# Shaping a nanobody against UPF0250 protein MESMUL_06280

The target is UPF0250 protein MESMUL_06280 from Sutterellaceae.

Target sequence: MASSDSEKLLKFPSLFPIKVVGVAREGFTSEIHACVLDLVPDFDPESLENRLSSKGNYQSVTVRVIAQSQEHLDQIYLALNKIDGVKFIL

Starting nanobody, numbered sequentially along the chain: QVQLQESGGGLEQPGGSLRLSCATSGVSFTDTNMGWYRQAPGKQRELVATFFVGGRIKYADFVEGRFTISRDNAKNTVYLQMNGLRPEDTAVYYCHADVFDDEELILASYWGQGTQVTVSS

Predicted starting complex, target first:
């Protein structure tokens, strides 16, 4: 079945770069950091990257997490989406 | 310039199969969510499946395990394998791209021209 491409069959554990984009605000990065630490206790905080959009209205925070399973990855996405001001996650 | 070109549509019998292809140019799968939408006559365009940047996949409930989205990064092509076709699957199927604009931190949507899928009753 051609649908078994490597992109469809995610391997676990694996490193996933997750980019969270939201409305720029004080505390956005720290809330994302805390959320990730709760779900990924071995998260490397030095891997966290953030920056503002050109006009400063939006902010992105990239975290690189080792997800243990599809269920674990889904939990991380769900928790991040609940953070106030999140617009979308890549 | 982003271009999306669908192919593989056609006429099929109930229970049959079709494989749709979406050839892409001007996008990178590392910053683009790819998907398939469909629109039947007189209805609103509706999501069929999305292949997210990180590899997560989401299907609409009506798919019921019958369709499979996949991606070939080397060929810049996204597929929709459609099995167990039903008359209610008759629609124009559109390839869709949400391209991340890293400078403005927004998603920009692009659509293909569509490919007709017809399942006889």
């Amino acid at each position: 079945m051609a649908s078994s491409d490597s992109e469809k069959l995610l391997k676990f554990p694996s490193l996933f770069p997750i980019k969270v984009v939201g409305v720029a605000r004080e505390g956005f990065t720290s809330e994302i950091h805390a959320c990730v630490l709760d779900l990924v206790p071995d998260f490397d905080p030095e891997s966290l990257e953030n920056r503002l959009s050109s006009k400063g209205n939006y902010q992105s925070v990239t975290v690189r997490v080792i997800a243990q399973s599809q269920e674990h990855l889904d939990q991380i996405y769900l928790a991040l989406n609940k953070i106030d001001g999140v617009k979308f996650i890549l | 310039q982003v271009q999306l070109q669908e192919s593989g549509g056609g006429l099929e019998q109930p229970g049959g199969s079709l494989r749709l292809s979406c050839a892409t140019s001007g996008v990178s799968f590392t910053d683009t969510n790819m998907g398939w939408y469909r629109q039947a006559p007189g209805k609103q365009r509706e999501l069929v499946a999305t292949f997210f940047v990180g590899g997560r996949i989401k299907y609409a409930d009506f798919v019921e395990g019958r369709f499979t989205i996949s991606r070939d990064n080397a060929k810049n092509t996204v597929y929709l394998q459609m099995n167990g076709l039903r008359p209610e699957d008759t629609a124009v199927y559109y390839c869709h791209a949400d391209v991340f604009d890293d400078e403005e931190l927004i998603l920009a949507s692009y659509w293909g021209q569509g490919t007709q899928v017809t399942v006889s009753s």

All structures and binding outcomes here are computed predictions, not measurements.

## Round 1: F51L+L105P

The starting nanobody is our first parent. Its F51, in CDR2, has no steady target contact, while L105, in CDR3, lies against target S53, Y58, Q59 and S60. How would you characterise the predicted effect of F51L+L105P?

Binding is greatly impaired in the prediction, and the variant cannot be placed reliably. Proline may distort CDR3, or F51 may be needed to support CDR2 from within.

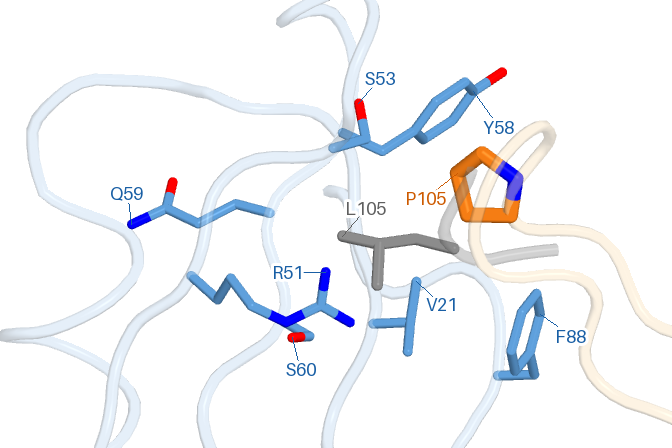
L105P near target S53, Y58, Q59 and S60, with the old side chain gray, the new one orange and target residues blue. In every panel, a dashed line is a polar contact in that particular model; the text counts only contacts that most of the models share.

## Round 2: G55I+L105W

Binder G55, in CDR2, grazes target L10, and L105 again starts against target S53 and Y58 to S60. If G55I+L105W were built, would it beat the parent?

Probably not; it is predicted to fall far short. No convincing complex emerges. Both replacements add bulk, so crowding at either site is plausible.

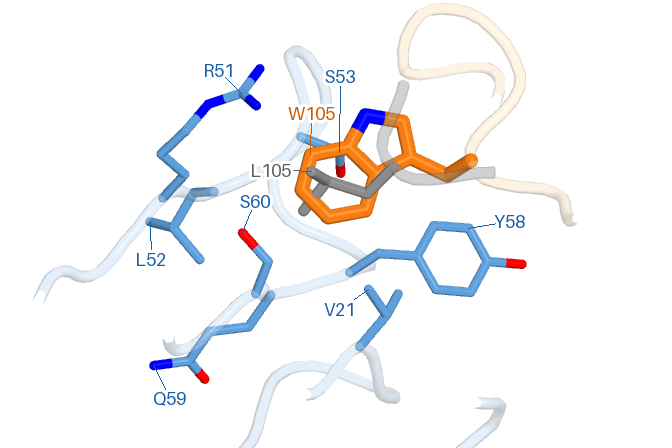
L105W beside target S53, Y58, Q59 and S60.

## Round 3: V53A+L107S

Binder V53, in CDR2, rests on target L90, and L107, in CDR3, rests on target F88. Is V53A+L107S an upgrade?

Yes, it is a large predicted upgrade and becomes the parent. Both smaller residues keep their partners. Binder N33, in CDR1, now hydrogen-bonds to the backbone of target I89 and meets L90, while binder F52 reaches target Y77. Trimming probably lets the nanobody settle closer, though we cannot credit either replacement alone.

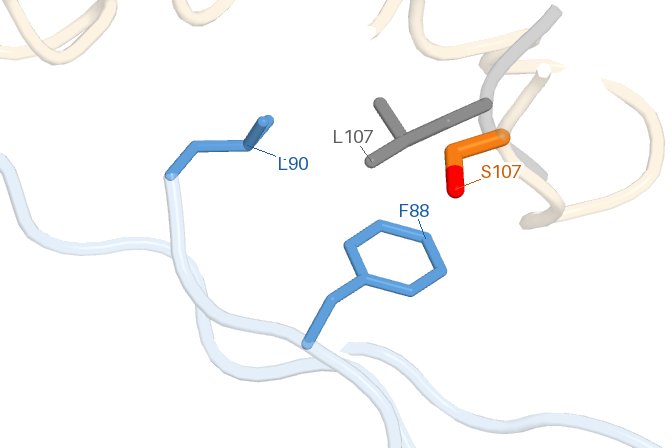
L107S next to target F88 and L90.

## Round 4: I106L+S107A

In CDR3, I106 leans on target Y58 and S107 on target F88. Does the model bind the target better with I106L+S107A?

No, about the same, so the parent stays. L106 still meets target Y58, and A107 still meets F88. The serine hydroxyl and the exact branching at 106 appear to matter little.

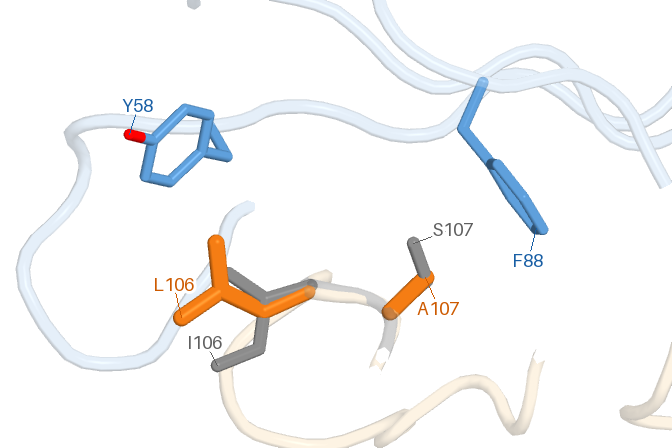
I106L+S107A with target Y58 and F88.

## Round 5: F100W+I106M

Binder F100, in CDR3, covers target K19, V21, F88 and L90, a largely nonpolar strand surface, while I106 touches target Y58. Does F100W+I106M weaken or strengthen the predicted association?

It weakens it greatly. W100 reaches the same four residues, but M106 leaves target Y58 and only brushes F88. That lost support, or an awkward fit for the larger ring, may contribute, although the contacts hardly explain so large a drop.

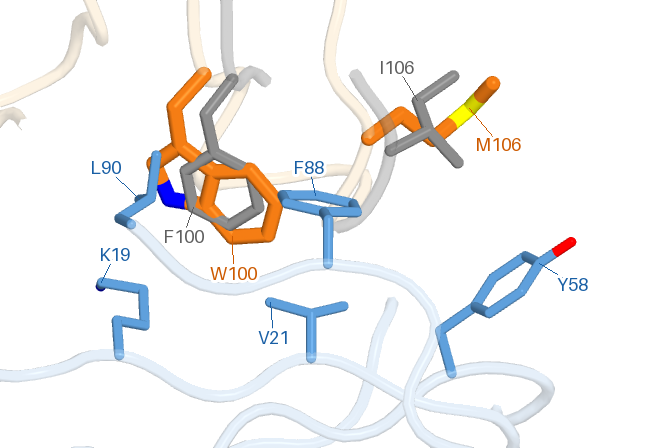
F100W+I106M among target K19, V21, Y58, F88 and L90.

## Round 6: R56E+S107R

Binder R56, in CDR2, lies along L73 and Y77 of a target helix and forms a salt bridge with its D74. Binder S107 touches target F88. What should we expect of R56E+S107R?

Severely impaired binding is predicted. R107 keeps target F88, but E56 has no lasting contact. The nanobody shifts, N33 lets go of target I89 and L90, and F52 leaves target Y77. A likely cause is that glutamate gives up the helix packing and brings like charge toward D74.

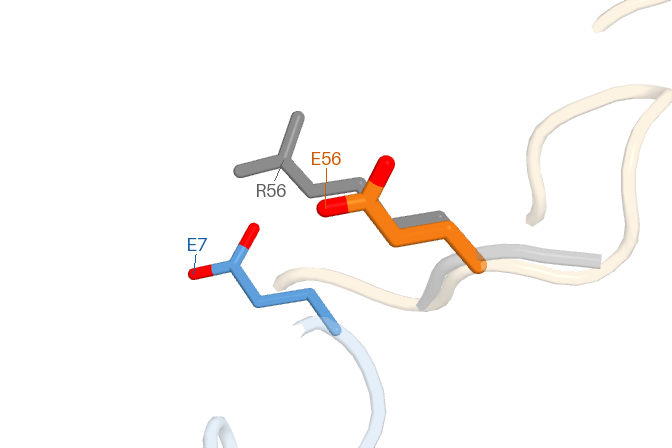
R56E with target E7, the old binder overlaid on the new pose.

## Round 7: F52D+F100R

Binder F52, in CDR2, sits on target Y77 and L90, and F100 spans target K19, V21, F88 and L90. Would F52D+F100R outperform the parent?

Probably not; it falls far behind in the prediction, with no dependable placement. Two rings become charged groups, which are costly to bury against nonpolar surfaces, and target K19 may also repel the arginine.

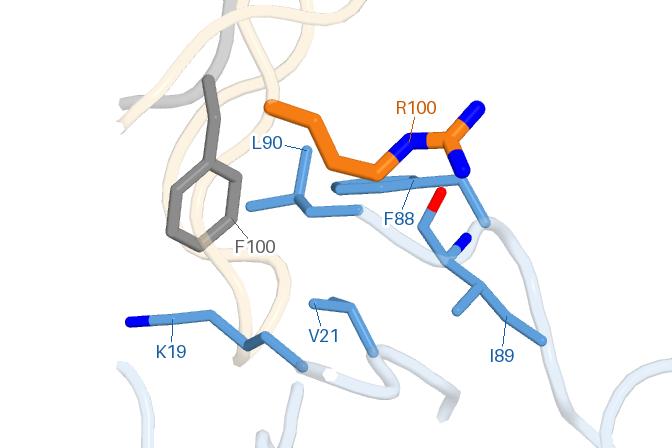
F100R overlaid on the parent's pose, near target K19, V21, F88 and L90.

## Round 8: F52L+A53W+G55Y+E104F

In CDR2, F52 touches target Y77 and L90, A53 touches L90, and G55 skims L10 and F16. In CDR3, E104 hydrogen-bonds to target S54. Is F52L+A53W+G55Y+E104F a step up?

No, it is a steep predicted downgrade. W53 reaches target F88 and L90, Y55 lies on L10 and F16 and bonds to the P17 backbone, and F104 meets target K55. Yet L52 loses its hold, the binder moves, N33 leaves target I89 and L90, and R56 leaves target L73. The large rings seem to gain contacts by displacing more useful ones.

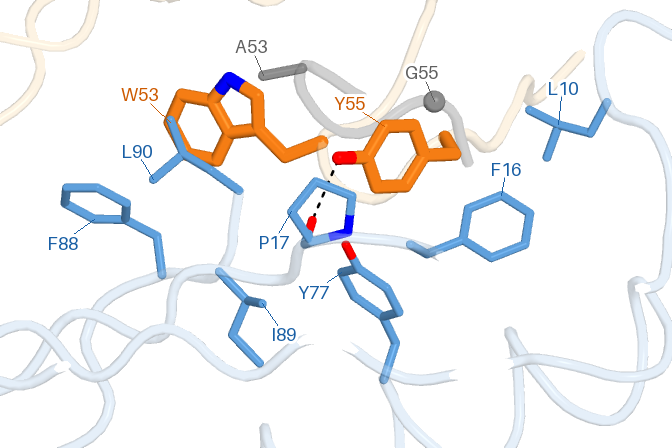
G55Y+A53W among target L10, F16, P17, F88 and L90.

## Round 9: F100Y+E104D+L105I+S107R

Binder F100 covers target K19, V21, F88 and L90, and E104 bonds to target S54. Binder L105 spans target L52, S53 and Y58 to S60, and S107 touches F88. Is binding predicted to be better with F100Y+E104D+L105I+S107R?

No, about the same, and the parent is kept. Y100 retains target F88 and L90, D104 keeps the hydrogen bond, I105 holds only S53 and Y58, and R107 stays on F88. Largely conserved chemistry may explain the tie. Since R107 is tolerated here, R56E looks the likelier cause of the drop in round 6.

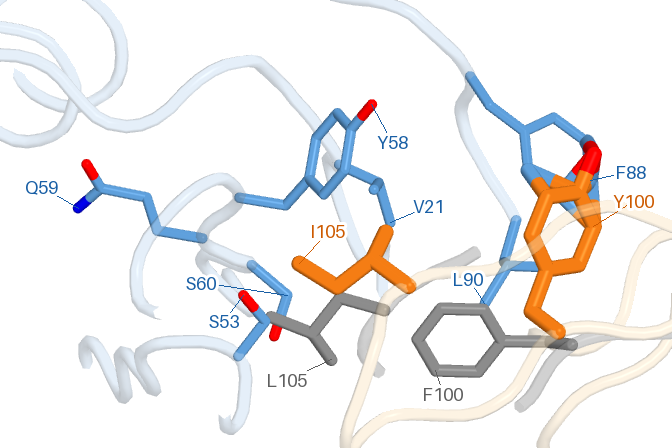
L105I+F100Y with target S53, Y58, F88 and L90.

## Round 10: F100Y+L105V

Binder F100 again starts on target K19, V21, F88 and L90, and L105 on the surface around target S53 and Y58. Does F100Y+L105V loosen or tighten the modelled association?

It does neither, so the parent stands. Y100 keeps all four partners, but V105 makes no steady contact. Binder D102, E103 and E104 lose hydrogen bonds to target R51 and S54, while binder D31 gains a salt bridge to target K19. That bridge or the tyrosine may offset the looser CDR3.

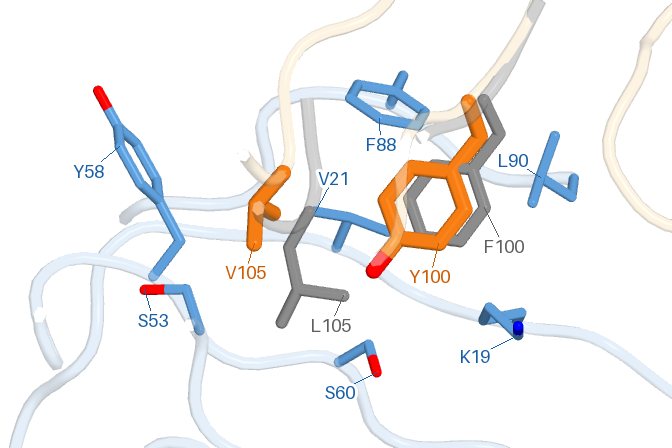
F100Y+L105V near target K19, V21, Y58, F88 and L90.

## Round 11: N33D+G54T+F100P+S107H

Binder N33 bonds to the target I89 backbone and touches L90, and G54, in CDR2, grazes target F16, P17 and L90. Binder F100 covers target K19, V21, F88 and L90, with S107 also on F88. How does N33D+G54T+F100P+S107H fare?

Predicted binding is heavily impaired, and no credible complex forms. Aspartate lacks asparagine's hydrogen-bond donor, and proline removes an aromatic ring while constraining the loop. Either could matter, but four simultaneous replacements prevent a firm assignment.

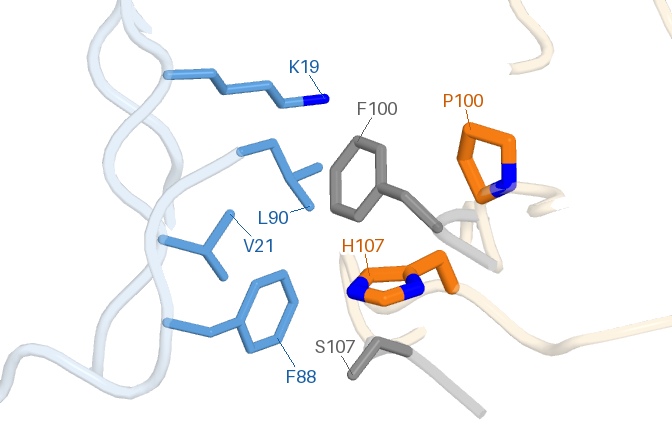
F100P+S107H beside target K19, V21, F88 and L90.

## Round 12: F100N+L105I

The parent's F100 lies over target K19, V21, F88 and L90, and its L105 over target L52, S53 and Y58 to S60. If made, would F100N+L105I beat the parent?

Probably not; it is expected to fall short. N100 keeps only target F88 and L90, and I105 loses steady contact, although binder D31 pairs with target K19. Round 9 tolerated I105 alongside Y100, which suggests that the missing ring is the main cost.

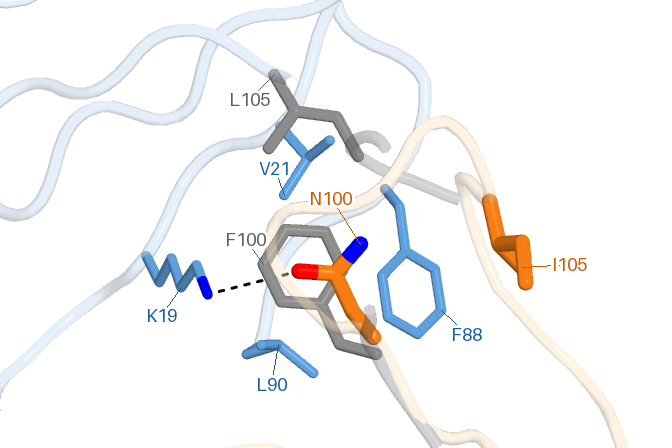
L105I+F100N with target K19, V21, F88 and L90, the old binder overlaid on the new pose.

## Round 13: G55A+R56N+D102I+I106W

Binder G55 brushes target L10 and F16, and R56 holds target L73, D74 and Y77. In CDR3, D102 forms salt bridges with target K19 and R51 plus a backbone hydrogen bond to R51, while I106 meets target Y58. Is G55A+R56N+D102I+I106W an upgrade?

No, it is a major predicted downgrade, without a trustworthy pose. Isoleucine cannot pair with the target's positive charges, and asparagine may be too short to cover the helix. Added bulk at 55 or 106 could also contribute.

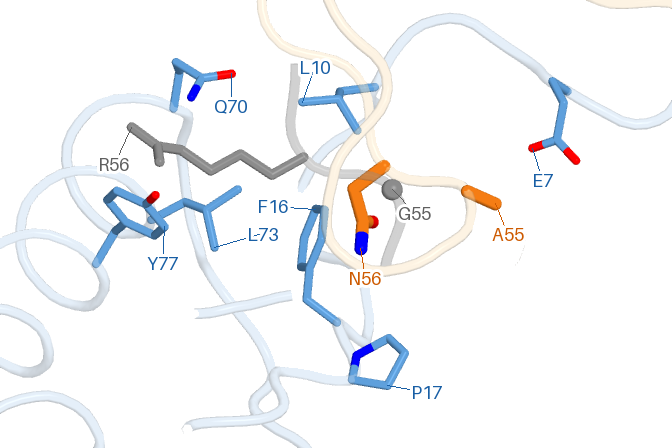
R56N+G55A near target L10, F16, L73 and Y77.

## Round 14: R56E+L105Y

Binder R56 pairs with target D74 and lies on L73 and Y77, while L105 rests around target S53 and Y58. Does the computed binding get better with R56E+L105Y?

No, it gets much worse, and the binder's position is unresolved. Both variants carrying E56 have now dropped sharply, consistent with repulsion from target D74. Tyrosine may also crowd position 105, as tryptophan may have in round 2.

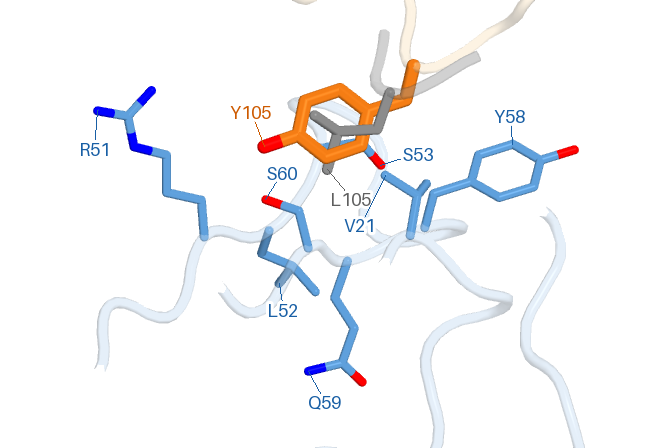
L105Y beside target L52, S53, Y58 and S60.

## Round 15: N33A+S107D

Binder N33 hydrogen-bonds to the target I89 backbone and contacts L90, and S107 sits against target F88. Does N33A+S107D weaken or strengthen the association?

It is predicted to weaken it sharply, leaving no reliable complex. Alanine's side chain cannot hydrogen-bond, and aspartate puts a charge beside a nonpolar ring. Position 107 has accepted alanine and arginine, so suspicion leans toward N33A, though neither replacement is isolated.

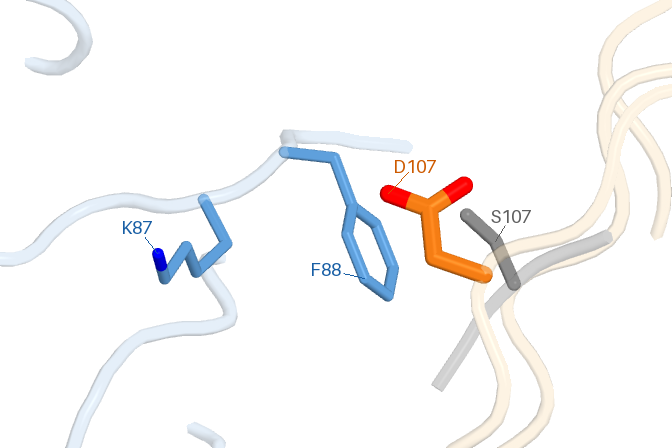
S107D overlaid on the parent's pose, beside target K87 and F88.

## Round 16: A53M+G54I

Binder A53 touches target L90, and G54 lightly meets target F16, P17 and L90. How would you describe the outcome of A53M+G54I?

The prediction shows badly impaired binding. M53 stays on target L90 and I54 reaches Y77 and L90, but N33 loses target I89 and L90, and F52 also loses L90. The larger side chains seem to wedge their neighbours away, the reverse of round 3.

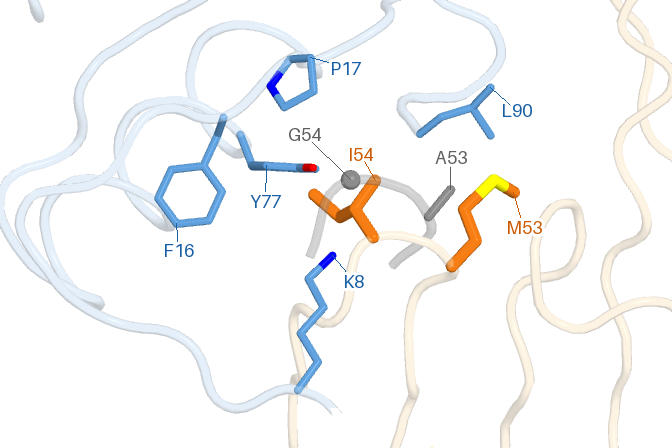
A53M+G54I among target F16, P17, Y77 and L90.

## Round 17: D98Q+L105M

Binder D98, in CDR3, has no consistent target partner, while L105 covers target L52, S53, Y58, Q59 and S60. Would D98Q+L105M, once built, surpass the parent?

Most likely, yes; it is predicted to bind better and becomes the parent. Q98 just reaches target F88, and M105 adds R51 to the leucine's partners, although binder D102 loses its backbone hydrogen bond to R51. Flexible, unbranched methionine may follow this surface more closely, and removing the charge at 98 may help too.

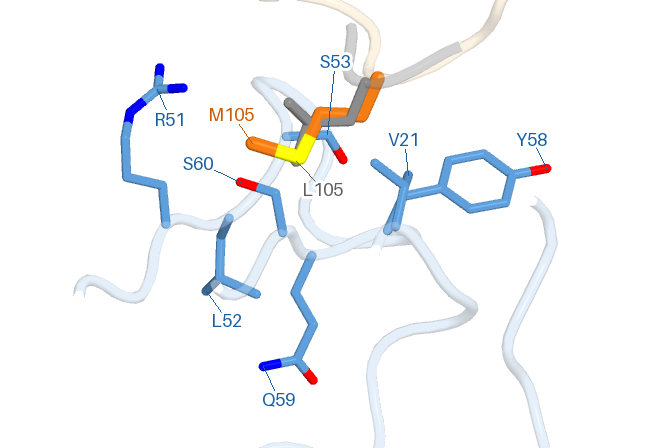
L105M with target R51, L52, S53, Y58, Q59 and S60.

## Round 18: G54N+I57T+Q98E+S107K

Binder G54 skims target F16, P17 and L90. Nearby I57 rests on target L10 and makes a backbone hydrogen bond to Q70. Binder Q98 grazes target F88, on which S107 sits. Is G54N+I57T+Q98E+S107K an advance?

No, it is a large predicted downgrade. N54 lies on target P17 and bonds to its backbone and to Y77, and K107 keeps F88. However, T57 only brushes target L10 and Q70, E98 loses contact, N33 leaves target I89 and L90, and F52 leaves Y77. The new hydrogen bonds apparently cannot repay those losses.

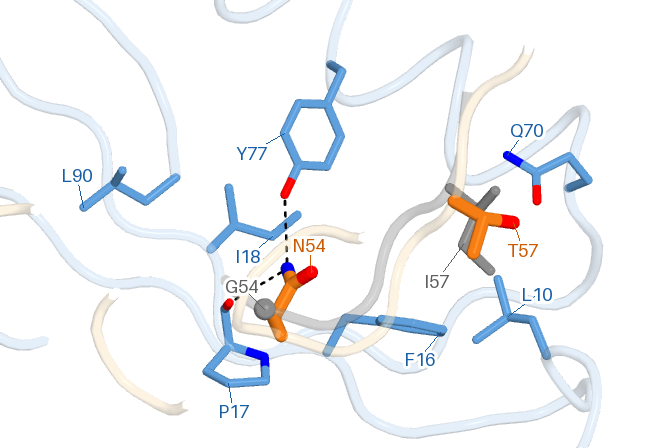
G54N+I57T near target L10, P17, Q70 and Y77.

## Round 19: F52Y+G54S+R56Y+F100Y

Binder F52 touches target Y77 and L90, G54 grazes F16, P17 and L90, and R56 holds L73, D74 and Y77. Binder F100 covers target K19, V21, F88 and L90. Does the nanobody bind better with F52Y+G54S+R56Y+F100Y?

Yes, better by prediction, and all four replacements are kept. Y52 and Y100 preserve their partners. Binder S54 rests on target P17 and hydrogen-bonds to Y77, while Y56 lies along target L73, D74 and Y77 and hydrogen-bonds to D74, so a salt bridge is evidently optional. Serine may be small enough to add a bond without displacing binder N33, though the credit cannot be divided.

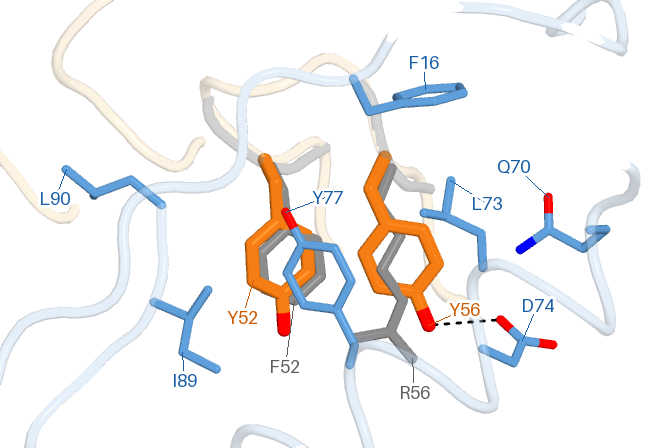
R56Y+F52Y with target L73, D74, Y77 and L90.

## What the target wants

The best design comes from round 19. It carries F52Y+V53A+G54S+R56Y+D98Q+F100Y+L105M+L107S and is predicted to bind far better than the start, with a confidently modelled interface.

Its sequence: QVQLQESGGGLEQPGGSLRLSCATSGVSFTDTNMGWYRQAPGKQRELVATFYASGYIKYADFVEGRFTISRDNAKNTVYLQMNGLRPEDTAVYYCHAQVYDDEEMISASYWGQGTQVTVSS

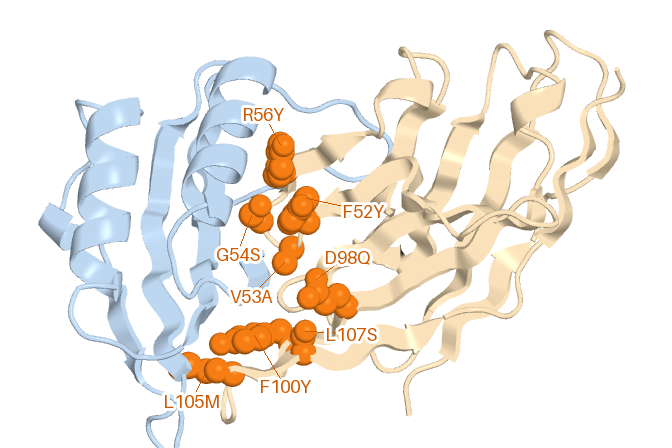
The whole final complex, with the target pale blue, the binder pale orange and side chains that differ from the start as orange spheres.

The predictions favor a close fit around target F88, I89 and L90. That means phenylalanine or tyrosine at binder 52 and 100, asparagine at 33 to bond with the I89 backbone, and small residues in CDR2: alanine at 53, glycine or serine at 54, and glycine at 55. Along the target helix, they favor tyrosine or arginine at binder 56, able both to cover L73 and Y77 and to bond with D74, with isoleucine at 57 against target L10.

In CDR3, the best model has aspartate at 102 between target K19 and R51, with E103 and E104 hydrogen-bonding to target S54. Methionine at 105 is favored together with glutamine at 98, although shorter aliphatic residues at 105 are tolerated alongside Y100. Isoleucine or leucine at 106 suits target Y58, and serine or alanine suffices at 107.

The predictions argue against bulk at binder 53 to 55, glutamate at 56, loss of the ring at 52 or 100, tryptophan at 100, and proline or large rings at 105, though all were tried in combination with other replacements. Above all, avoid buying new contacts at the expense of binder N33: every variant modelled as losing its hold on target I89 and L90 is predicted to bind far worse.